The target is a DUF86 domain-containing protein from bacteria.

Target sequence: MDRDRAYIFDITEAARLALSYVDDLTLKDFLLDTRCQDAVIRRIEVNGEAARRVSSQTRELHPEIPWAAMIGMRNLMIHDYDDVDMDIVWDTVHRDLPELLALLDPLAPESKG

Starting antibody Fv, with the heavy and light chains each numbered sequentially: VH: EVQLQQSGAELVKPGASVKLSCTASGFKAKDDYQHWVKQRPEQGLEWIGRINLEYDIIKYDPKFQGKATITADTSSNSAYLQLSSLTSEDTAVYYCSRFRFFWNTWYWGQGTLVTVSA VL: DIQMTQSPSSLSASLGGKVTITCKASQDNLIMFAWYQHKPGKGPRLLIHYVSSLAPGIPSRFSGSGSGRDYSFSISNLEPEDIATYYCLQYLRRLTFGGGTKLEIK

Predicted structure:
């Protein structure tokens, strides 16, 4: 139980960091910035690894959280990155992670602020 | 609740063009990818292409380059498929769909039958 | 381009029974891989995504698995509502569908 809260914290922090990396960027900027792309991909991997480590009990209690999607994105970044369009990565960070964070907010144990 | 409403059935002549529409309601879907898919009678589903509605990024299957033109109007939350130089091979049901990798949610329109007849 | 070979093309089974449908991909280790149900007059319905994860609201009698190039989909405890055509789908850069399997229940 307490380990799951730590993993949920890690999910949240990886998502916040990924958002911070694209702050004030356009999609065009992101598509030209391979360092930012690599940093974002790393955060997506960390996000999905933390999600993978959350217990099945906790995941079943919170079916509104997209556990499979986070784990799937991590697996994609590790194994199939050559096939990933960077606009899909951008959409994950820019559009999907803010909504994920809103869903995680009730579960977050504390903010380091 | 998100719904995709497609325009009505079309009966058109060979060589003509047709423009199909797909309008989302229930909101917050403007930043999704919207796909177009073709289904011919007794055949499977074929992907035509997709559009990112926010950034106007369009990708097509090579088989449909020059046949299909995908456009969108974000103010009306609508996407369009134009098919040109119609032949009998274009007689099919055309579906619009929205899919986001992250949310596990697929929405499909009801389909639009296009019949190409002399 | 990825090609998907789905088999069988049609299948007949009894109520309460179990069926298994397979897809063979032309490329290894697909992750963005799904199974769809399609009924006449309705849009396709997502059943399984990420190879093996149930879509929201889909009962656990539906299952998927796979690795390498070989993917399978099963329905247990068949119900009359399961009469449909089923498709495998790869959905990374484009949507690539299998040829479909028409399921009949006797």
């Amino acid at each position: 139980m307490d380990r799951d809260r730590a993993y949920i914290f890690d999910i949240t922090e990886a998502a916040r960091l990924a958002l911070s990396y694209v702050d004030d960027l356009t999609l065009k900027d992101f598509l030209l910035d391979t360092r930012c792309q690599d940093a974002v991909i790393r955060r997506i991997e960390v996000n999905g690894e933390a999600a993978r480590r959350v217990s099945s009990q906790t995941r079943e209690l919170h079916p509104e959280i997209p556990w499979a999607a986070m784990i799937g994105m991590r697996n994609l970044m590790i194994h199939d990155y050559d096939d990933v369009d960077m606009d899909i990565v951008w959409d994950t960070v820019h559009r999907d992670l803010p909504e994920l964070l809103a869903l995680l907010d009730p579960l977050a144990p504390e903010s380091k602020g | 609740e998100v719904q995709l409403q497609q325009s009505g059935a079309e009966l058109v002549k060979p060589g003509a063009s047709v423009k199909l529409s797909c309008t989302a309601s229930g909101f917050k879907a403007k930043d999704d990818y919207q796909h177009w898919v073709k289904q011919r009678p007794e055949q499977g589903l074929e992907w035509i292409g997709r559009i990112n509605l926010e950034y106007d990024i369009i990708k097509y299957d090579p088989k449909f380059q020059g046949k299909a033109t995908i456009t969108a109007d974000t103010s009306s939350n609508s996407a369009y498929l134009q098919l040109s130089s119609l032949t009998s091979e274009d007689t099919a049901v055309y579906y619009c769909s929205r899919f986001r990798f992250f949310w596990n949610t697929w929405y499909w329109g009801q389909g639009t039958l296009v019949t190409v007849s002399a | 381009d990825i090609q998907m070979t789905q088999s069988p093309s049609s299948l007949s089974a009894s109520l309460g029974g179990k069926v298994t449908i397979t897809c063979k991909a032309s490329q290894d280790n697909l992750i963005m891989f799904a199974w769809y149900q399609h009924k006449p007059g309705k849009g396709p319905r997502l059943l399984i995504h990420y190879v093996s994860s149930l879509a929201p609201g889909i009962p656990s009698r539906f299952s998927g698995s796979g690795s390498g190039r070989d993917y399978s989909f099963s329905i247990s405890n068949l119900e009359p509502e399961d009469i449909a055509t089923y498709y495998c789908l790869q959905y990374l850069r484009r949507l690539t569908f299998g040829g479909g399997t028409k399921l009949e229940i006797k």

All structures and outcomes here come from a computational model, so they are plausible predictions that no experiment has checked.

## Variant 1: light Y50R

Light Y50, in CDR-L2, lies against A68, A69 and G72 on a target helix. What happens when arginine takes its place?

Result: Computed binding goes down, and the starting sequence remains the working design. The arginine touches only A68. These small, uncharged target residues probably suit a flat ring better than a flexible, charged chain.

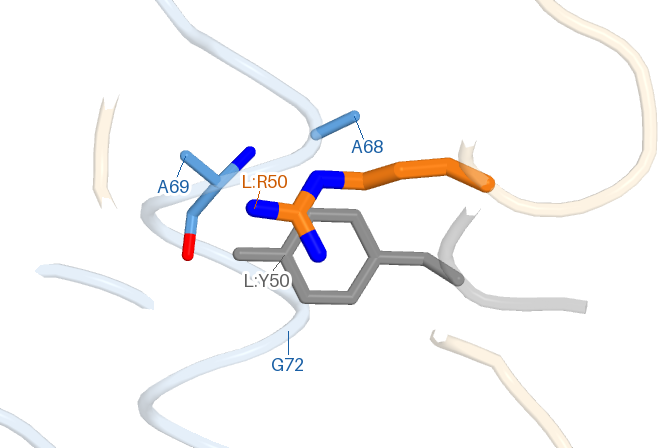
Light Y50R is shown near target A68, A69 and G72, with the old side chain gray, the new one orange and the target's residues blue. Dashes in these pictures mark polar contacts in a single prediction; only those that persist from model to model count as bonds in the text.

## Variant 2: heavy Y55F

In CDR-H2, heavy Y55 rests on target L27 and W90 and hydrogen bonds to W90. How does the design fare without its hydroxyl?

Result: It ranks about the same, so tyrosine stays. Phenylalanine keeps the packing but loses the hydrogen bond, and heavy Y33 loses its bond to target D91. The hydroxyl appears dispensable.

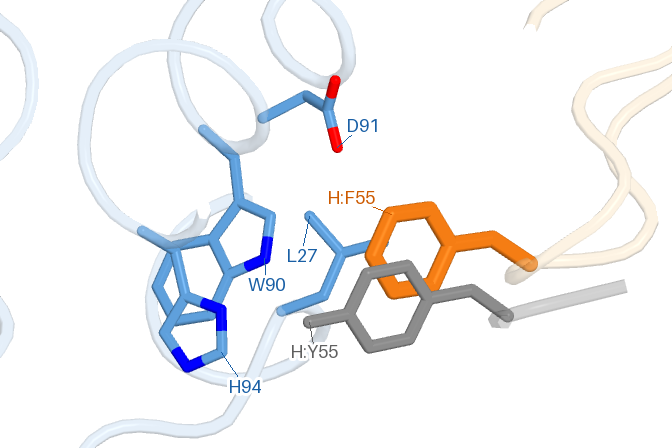
Heavy Y55F is shown with target L27, W90, D91 and H94.

## Variant 3: light R93K

Light R93, in CDR-L3, leans on target D83, hydrogen bonds to the backbone of D82 and D83, and forms a salt bridge with D85. What does lysine do here?

Result: Computed binding holds steady, and the mutation is not kept. Lysine retains only the packing on D83, while heavy K30 gains a backbone hydrogen bond to target R95. A positive charge near this acidic loop may be enough without arginine's particular bonds.

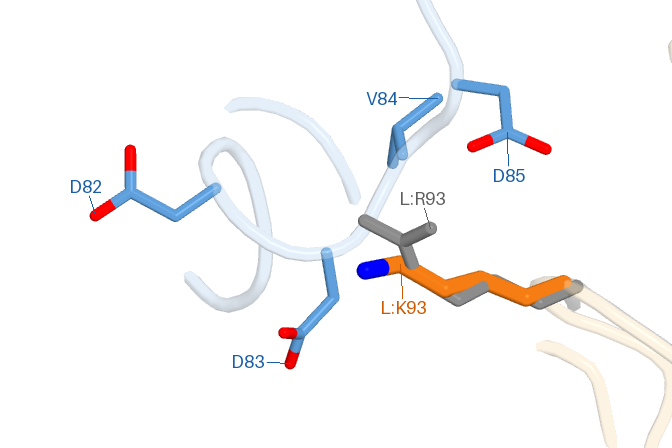
Light R93K is shown beside target D82, D83, V84 and D85.

## Variant 4: heavy D31E

Heavy D31, in CDR-H1, meets target R95 through packing, a backbone hydrogen bond and a salt bridge. What is the effect of a longer acid?

Result: The ranking barely moves, and aspartate stays. Glutamate keeps the packing and backbone bond but drops the salt bridge, which suggests that this charge pair adds little.

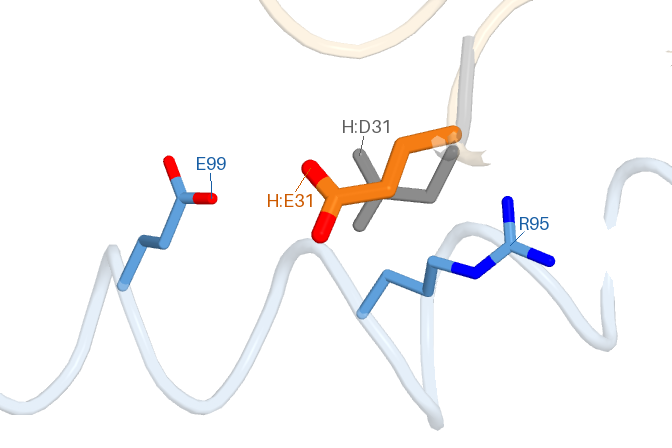
Heavy D31E is shown with target R95 and E99.

## Variant 5: heavy K59H

Heavy K59, in CDR-H2, lies against target D85 and forms a salt bridge with it. How does histidine compare?

Result: No real change in binding is predicted, so the working design keeps lysine. The shorter, mostly neutral histidine makes no lasting contact with the target. Heavy R50 and light R93 also pair with D85, perhaps making the lysine redundant.

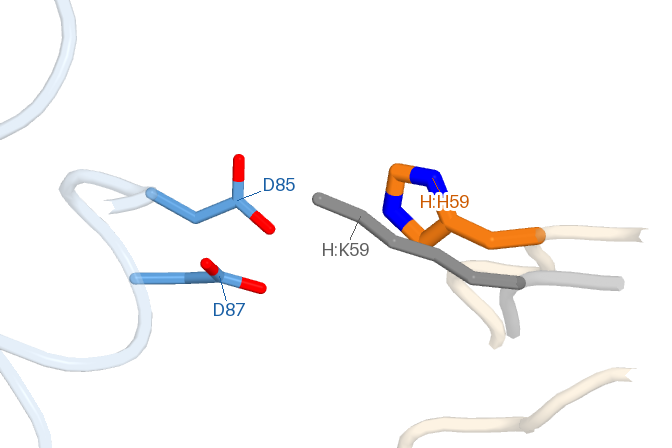
Heavy K59H is shown near target D85 and D87.

## Variant 6: heavy Y55N

What if heavy Y55, with its packing on target L27 and W90 and its hydrogen bond to W90, becomes a small, polar asparagine?

Result: The variant ranks level with the working design and is set aside. Asparagine still touches L27 but no longer reaches W90, so contact with that tryptophan seems to matter little.

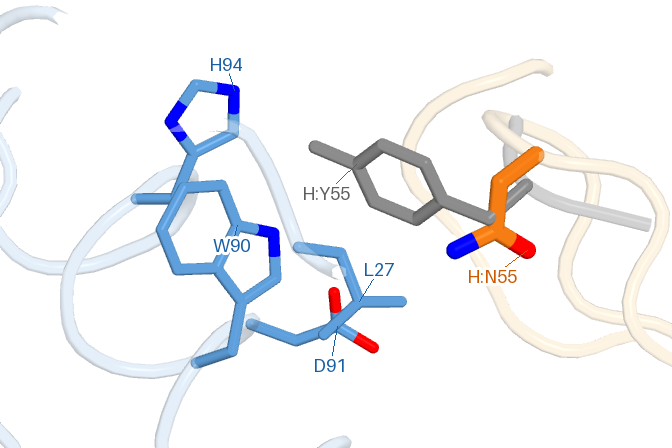
Heavy Y55N is shown with target L27, W90, D91 and H94.

## Variant 7: heavy N52S

Heavy N52, in CDR-H2, hydrogen bonds to D91 on a target helix. What follows from shortening it to serine?

Result: Computed binding is essentially unchanged, and asparagine stays. Serine has no stable target contact, while light I31 picks up packing on target L76. Heavy Y33 also bonds to D91, which may cushion the loss.

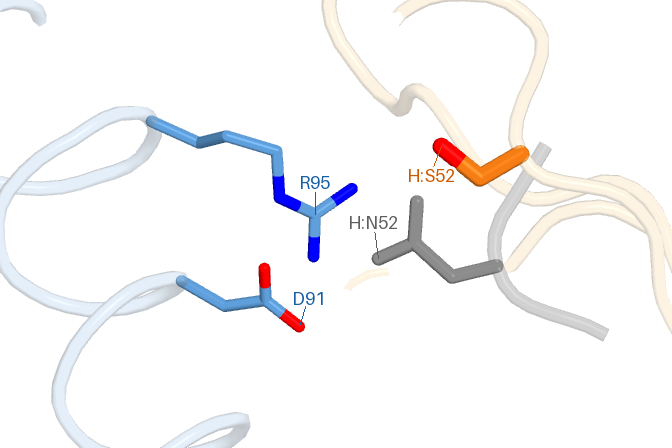
Heavy N52S is shown near target D91 and R95.

## Variant 8: heavy F102T

Heavy F102, in CDR-H3, nestles among the target's helices, touching P66, A69, M70, T92, D96 and L100. How does threonine perform there?

Result: The mutation is predicted to impair binding and is dropped. Threonine contacts only D96, with a new hydrogen bond, while neighbouring heavy W103 loses its own bond to D96. The small side chain probably leaves this largely nonpolar pocket underfilled.

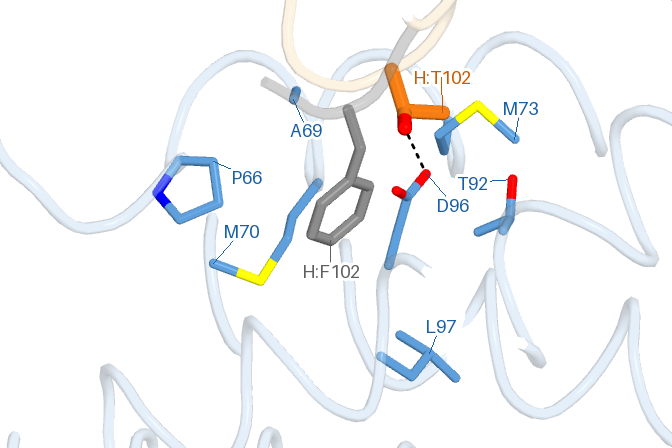
Heavy F102T is shown among target P66, A69, M70, M73, T92, D96 and L97.

## Variant 9: heavy F102L

Leucine is nonpolar like phenylalanine but has no ring. What happens when it replaces heavy F102 in the pocket of target P66, A69, M70, T92, D96 and L100?

Result: This variant ranks worse, so phenylalanine stays. Leucine reaches P66, A69 and D96 but misses the rest, and heavy W103 again loses its bond to D96. The pocket seems to need size and shape as well as nonpolar character.

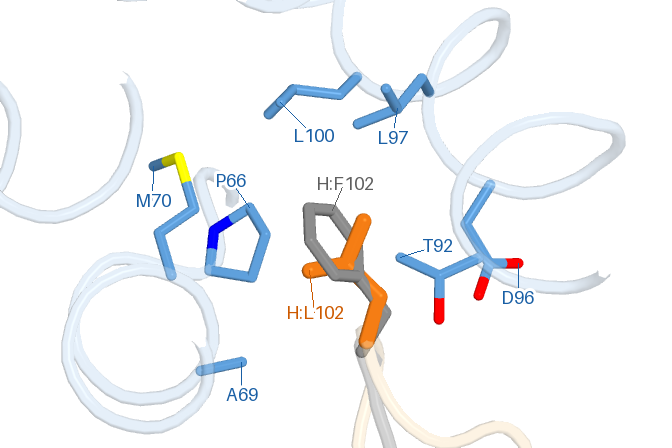
Heavy F102L is shown among target P66, A69, M70, T92, D96, L97 and L100.

## Variant 10: heavy Y55S

Heavy Y55 covers target L27 and W90 and bonds to the latter. What does trimming it to serine do?

Result: Predicted binding stays much as it was, and the mutation is not adopted. Serine only grazes L27. Together with phenylalanine and asparagine, it suggests that this position contributes little despite tyrosine's contacts.

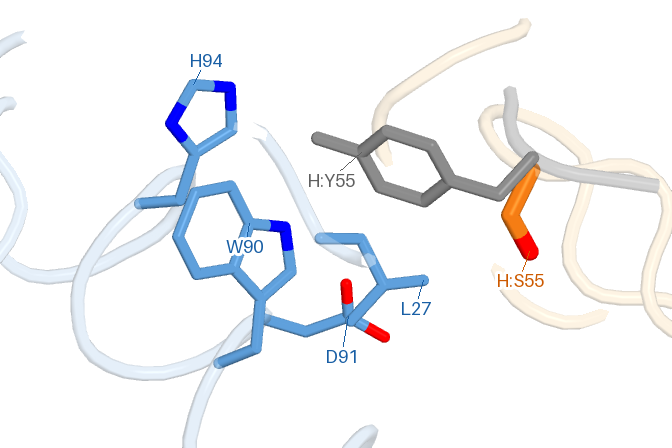
Heavy Y55S is shown with target L27, W90, D91 and H94.

## Variant 11: light N29H

Light N29, in CDR-L1, just brushes target D80. Does histidine change anything?

Result: The ranking is about the same, and the starting sequence is still the working design. Histidine likewise only skims D80, so the position is probably too peripheral for this swap to matter.

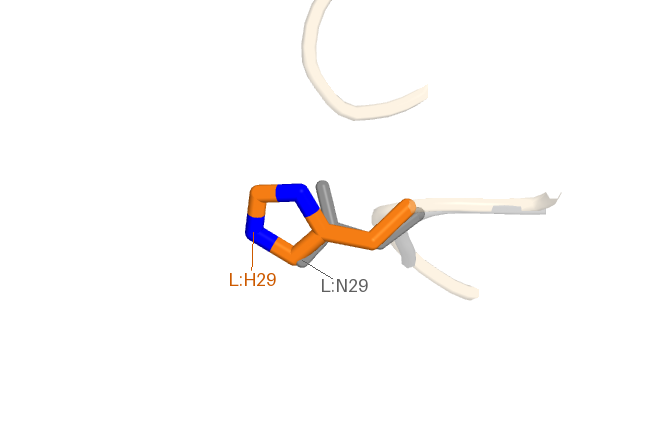
Light N29H is shown with no target residue close enough to draw.

## Variant 12: heavy F102Y

The ring of heavy F102 contacts target P66, A69, M70, T92, D96 and L100. What comes of adding a hydroxyl to it?

Result: Computed binding goes up sharply, and this variant becomes the working design. Tyrosine packs on P66, A69, T92 and D96 but no longer on M70 or L100. Elsewhere, heavy R50 gains packing on target I88, and heavy I57 on D87. The hydroxyl may suit the pocket's polar side, but it shows no hydrogen bond, and the contacts do not explain so large a gain.

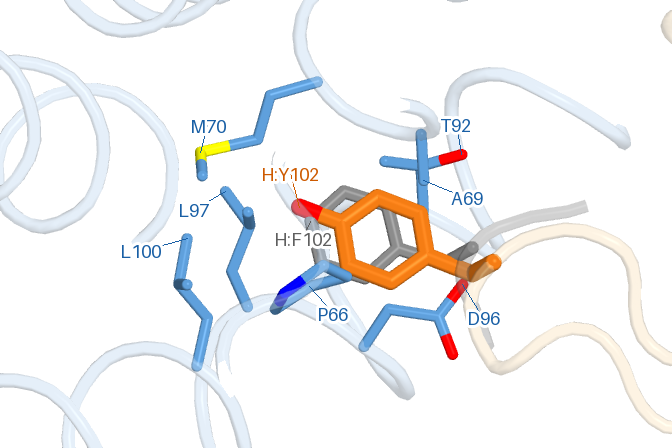
Heavy F102Y is shown among target P66, A69, M70, T92, D96, L97 and L100.

## Variant 13: light M32F

In the working design, light M32 of CDR-L1 touches target A69. How does phenylalanine fare in its place?

Result: The mutation is predicted to improve binding and joins heavy F102Y in the working design. The ring lies on both A69 and G72, plausibly because glycine leaves room for a flat group against the helix. Packing on target I88 also shifts from heavy Y33 and R50 to light R93.

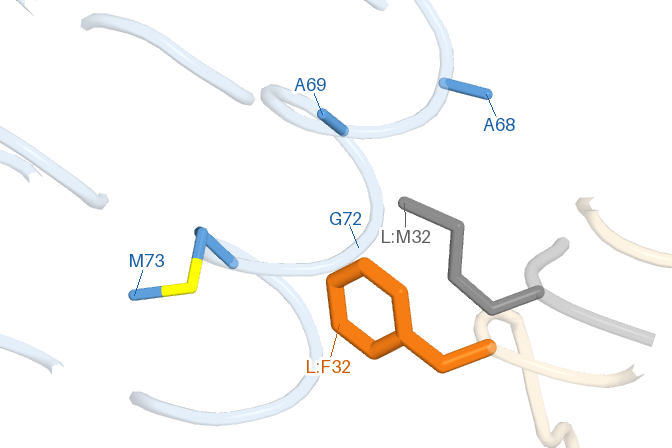
Light M32F is shown against target A68, A69, G72 and M73.

## Variant 14: light L92R

Light L92, in CDR-L3, packs against target L76, with acidic D80 nearby. What does arginine do in this setting?

Result: Computed binding goes down steeply, so leucine stays. Arginine still touches L76 and adds a salt bridge with D80, so the contacts alone do not account for the drop. One possibility is that placing a bulky, charged group against a nonpolar surface costs more than the salt bridge returns.

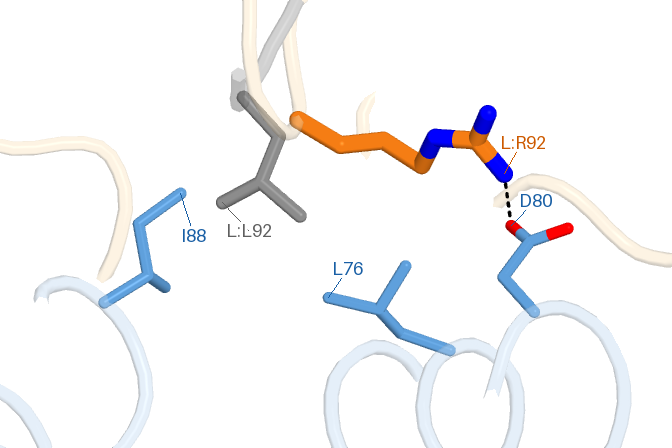
Light L92R is shown with target L76, D80 and I88.

## Variant 15: heavy Y33H

Heavy Y33, in CDR-H1, hydrogen bonds to target D91. What happens with histidine instead?

Result: The two rank about equally, and tyrosine is retained. Histidine makes a hydrogen bond to D91 too, so either polar ring seems adequate.

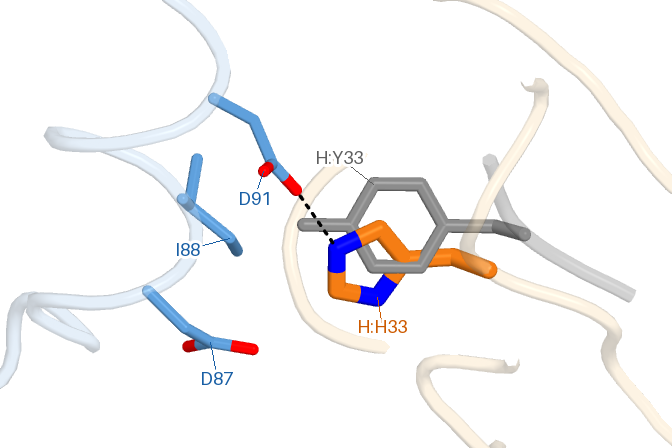
Heavy Y33H is shown near target D87, I88 and D91.

## Variant 16: heavy Y102M

Heavy Y102 sits against target P66, A69, T92 and D96. How does a flexible methionine compare?

Result: The variant ranks far worse, and the working design keeps tyrosine. Like leucine, methionine touches P66, A69 and D96 but misses T92. Every non-aromatic residue tried here lowers computed binding, suggesting that the pocket favors a broad, rigid ring.

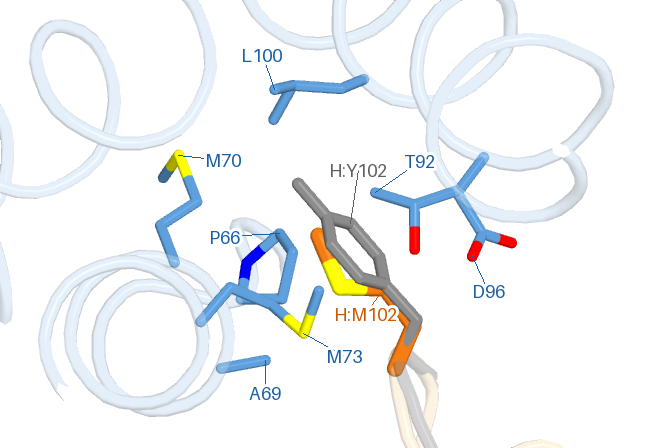
Heavy Y102M is shown among target P66, A69, M70, M73, T92, D96 and L100.

## What this target wants from a binder

The best design carries heavy F102Y and light M32F. It ranks far better than the start, and its interface is predicted with confidence.

Final sequence: VH: EVQLQQSGAELVKPGASVKLSCTASGFKAKDDYQHWVKQRPEQGLEWIGRINLEYDIIKYDPKFQGKATITADTSSNSAYLQLSSLTSEDTAVYYCSRFRFYWNTWYWGQGTLVTVSA VL: DIQMTQSPSSLSASLGGKVTITCKASQDNLIFFAWYQHKPGKGPRLLIHYVSSLAPGIPSRFSGSGSGRDYSFSISNLEPEDIATYYCLQYLRRLTFGGGTKLEIK

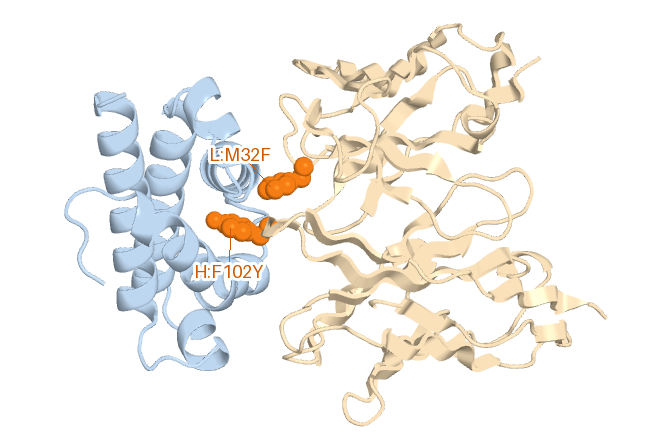
The whole final complex is shown with the target pale blue, the binder pale orange and the side chains that differ from the start as orange spheres.

Above all, the predictions favor an aromatic ring at heavy 102, preferably tyrosine, among target P66, A69, T92 and D96. They also favor rings against the helix face of A68, A69 and G72, with phenylalanine at light 32 and tyrosine at light 50, and leucine at light 92 against target L76.

The rest of CDR-H3 makes close contacts but is untested. Heavy F101 packs on target M73 and I88, heavy W103 packs on P66, L100 and L103 and bonds to D96 and E99, and heavy R100 pairs with those same acids.

Heavy 31, 33, 52, 55 and 59 and light 29 and 93 each tolerate the single mutations tried, with no predicted gain. The modelled results argue against threonine, leucine or methionine at heavy 102, and against arginine at light 50 or 92, even where it adds a salt bridge.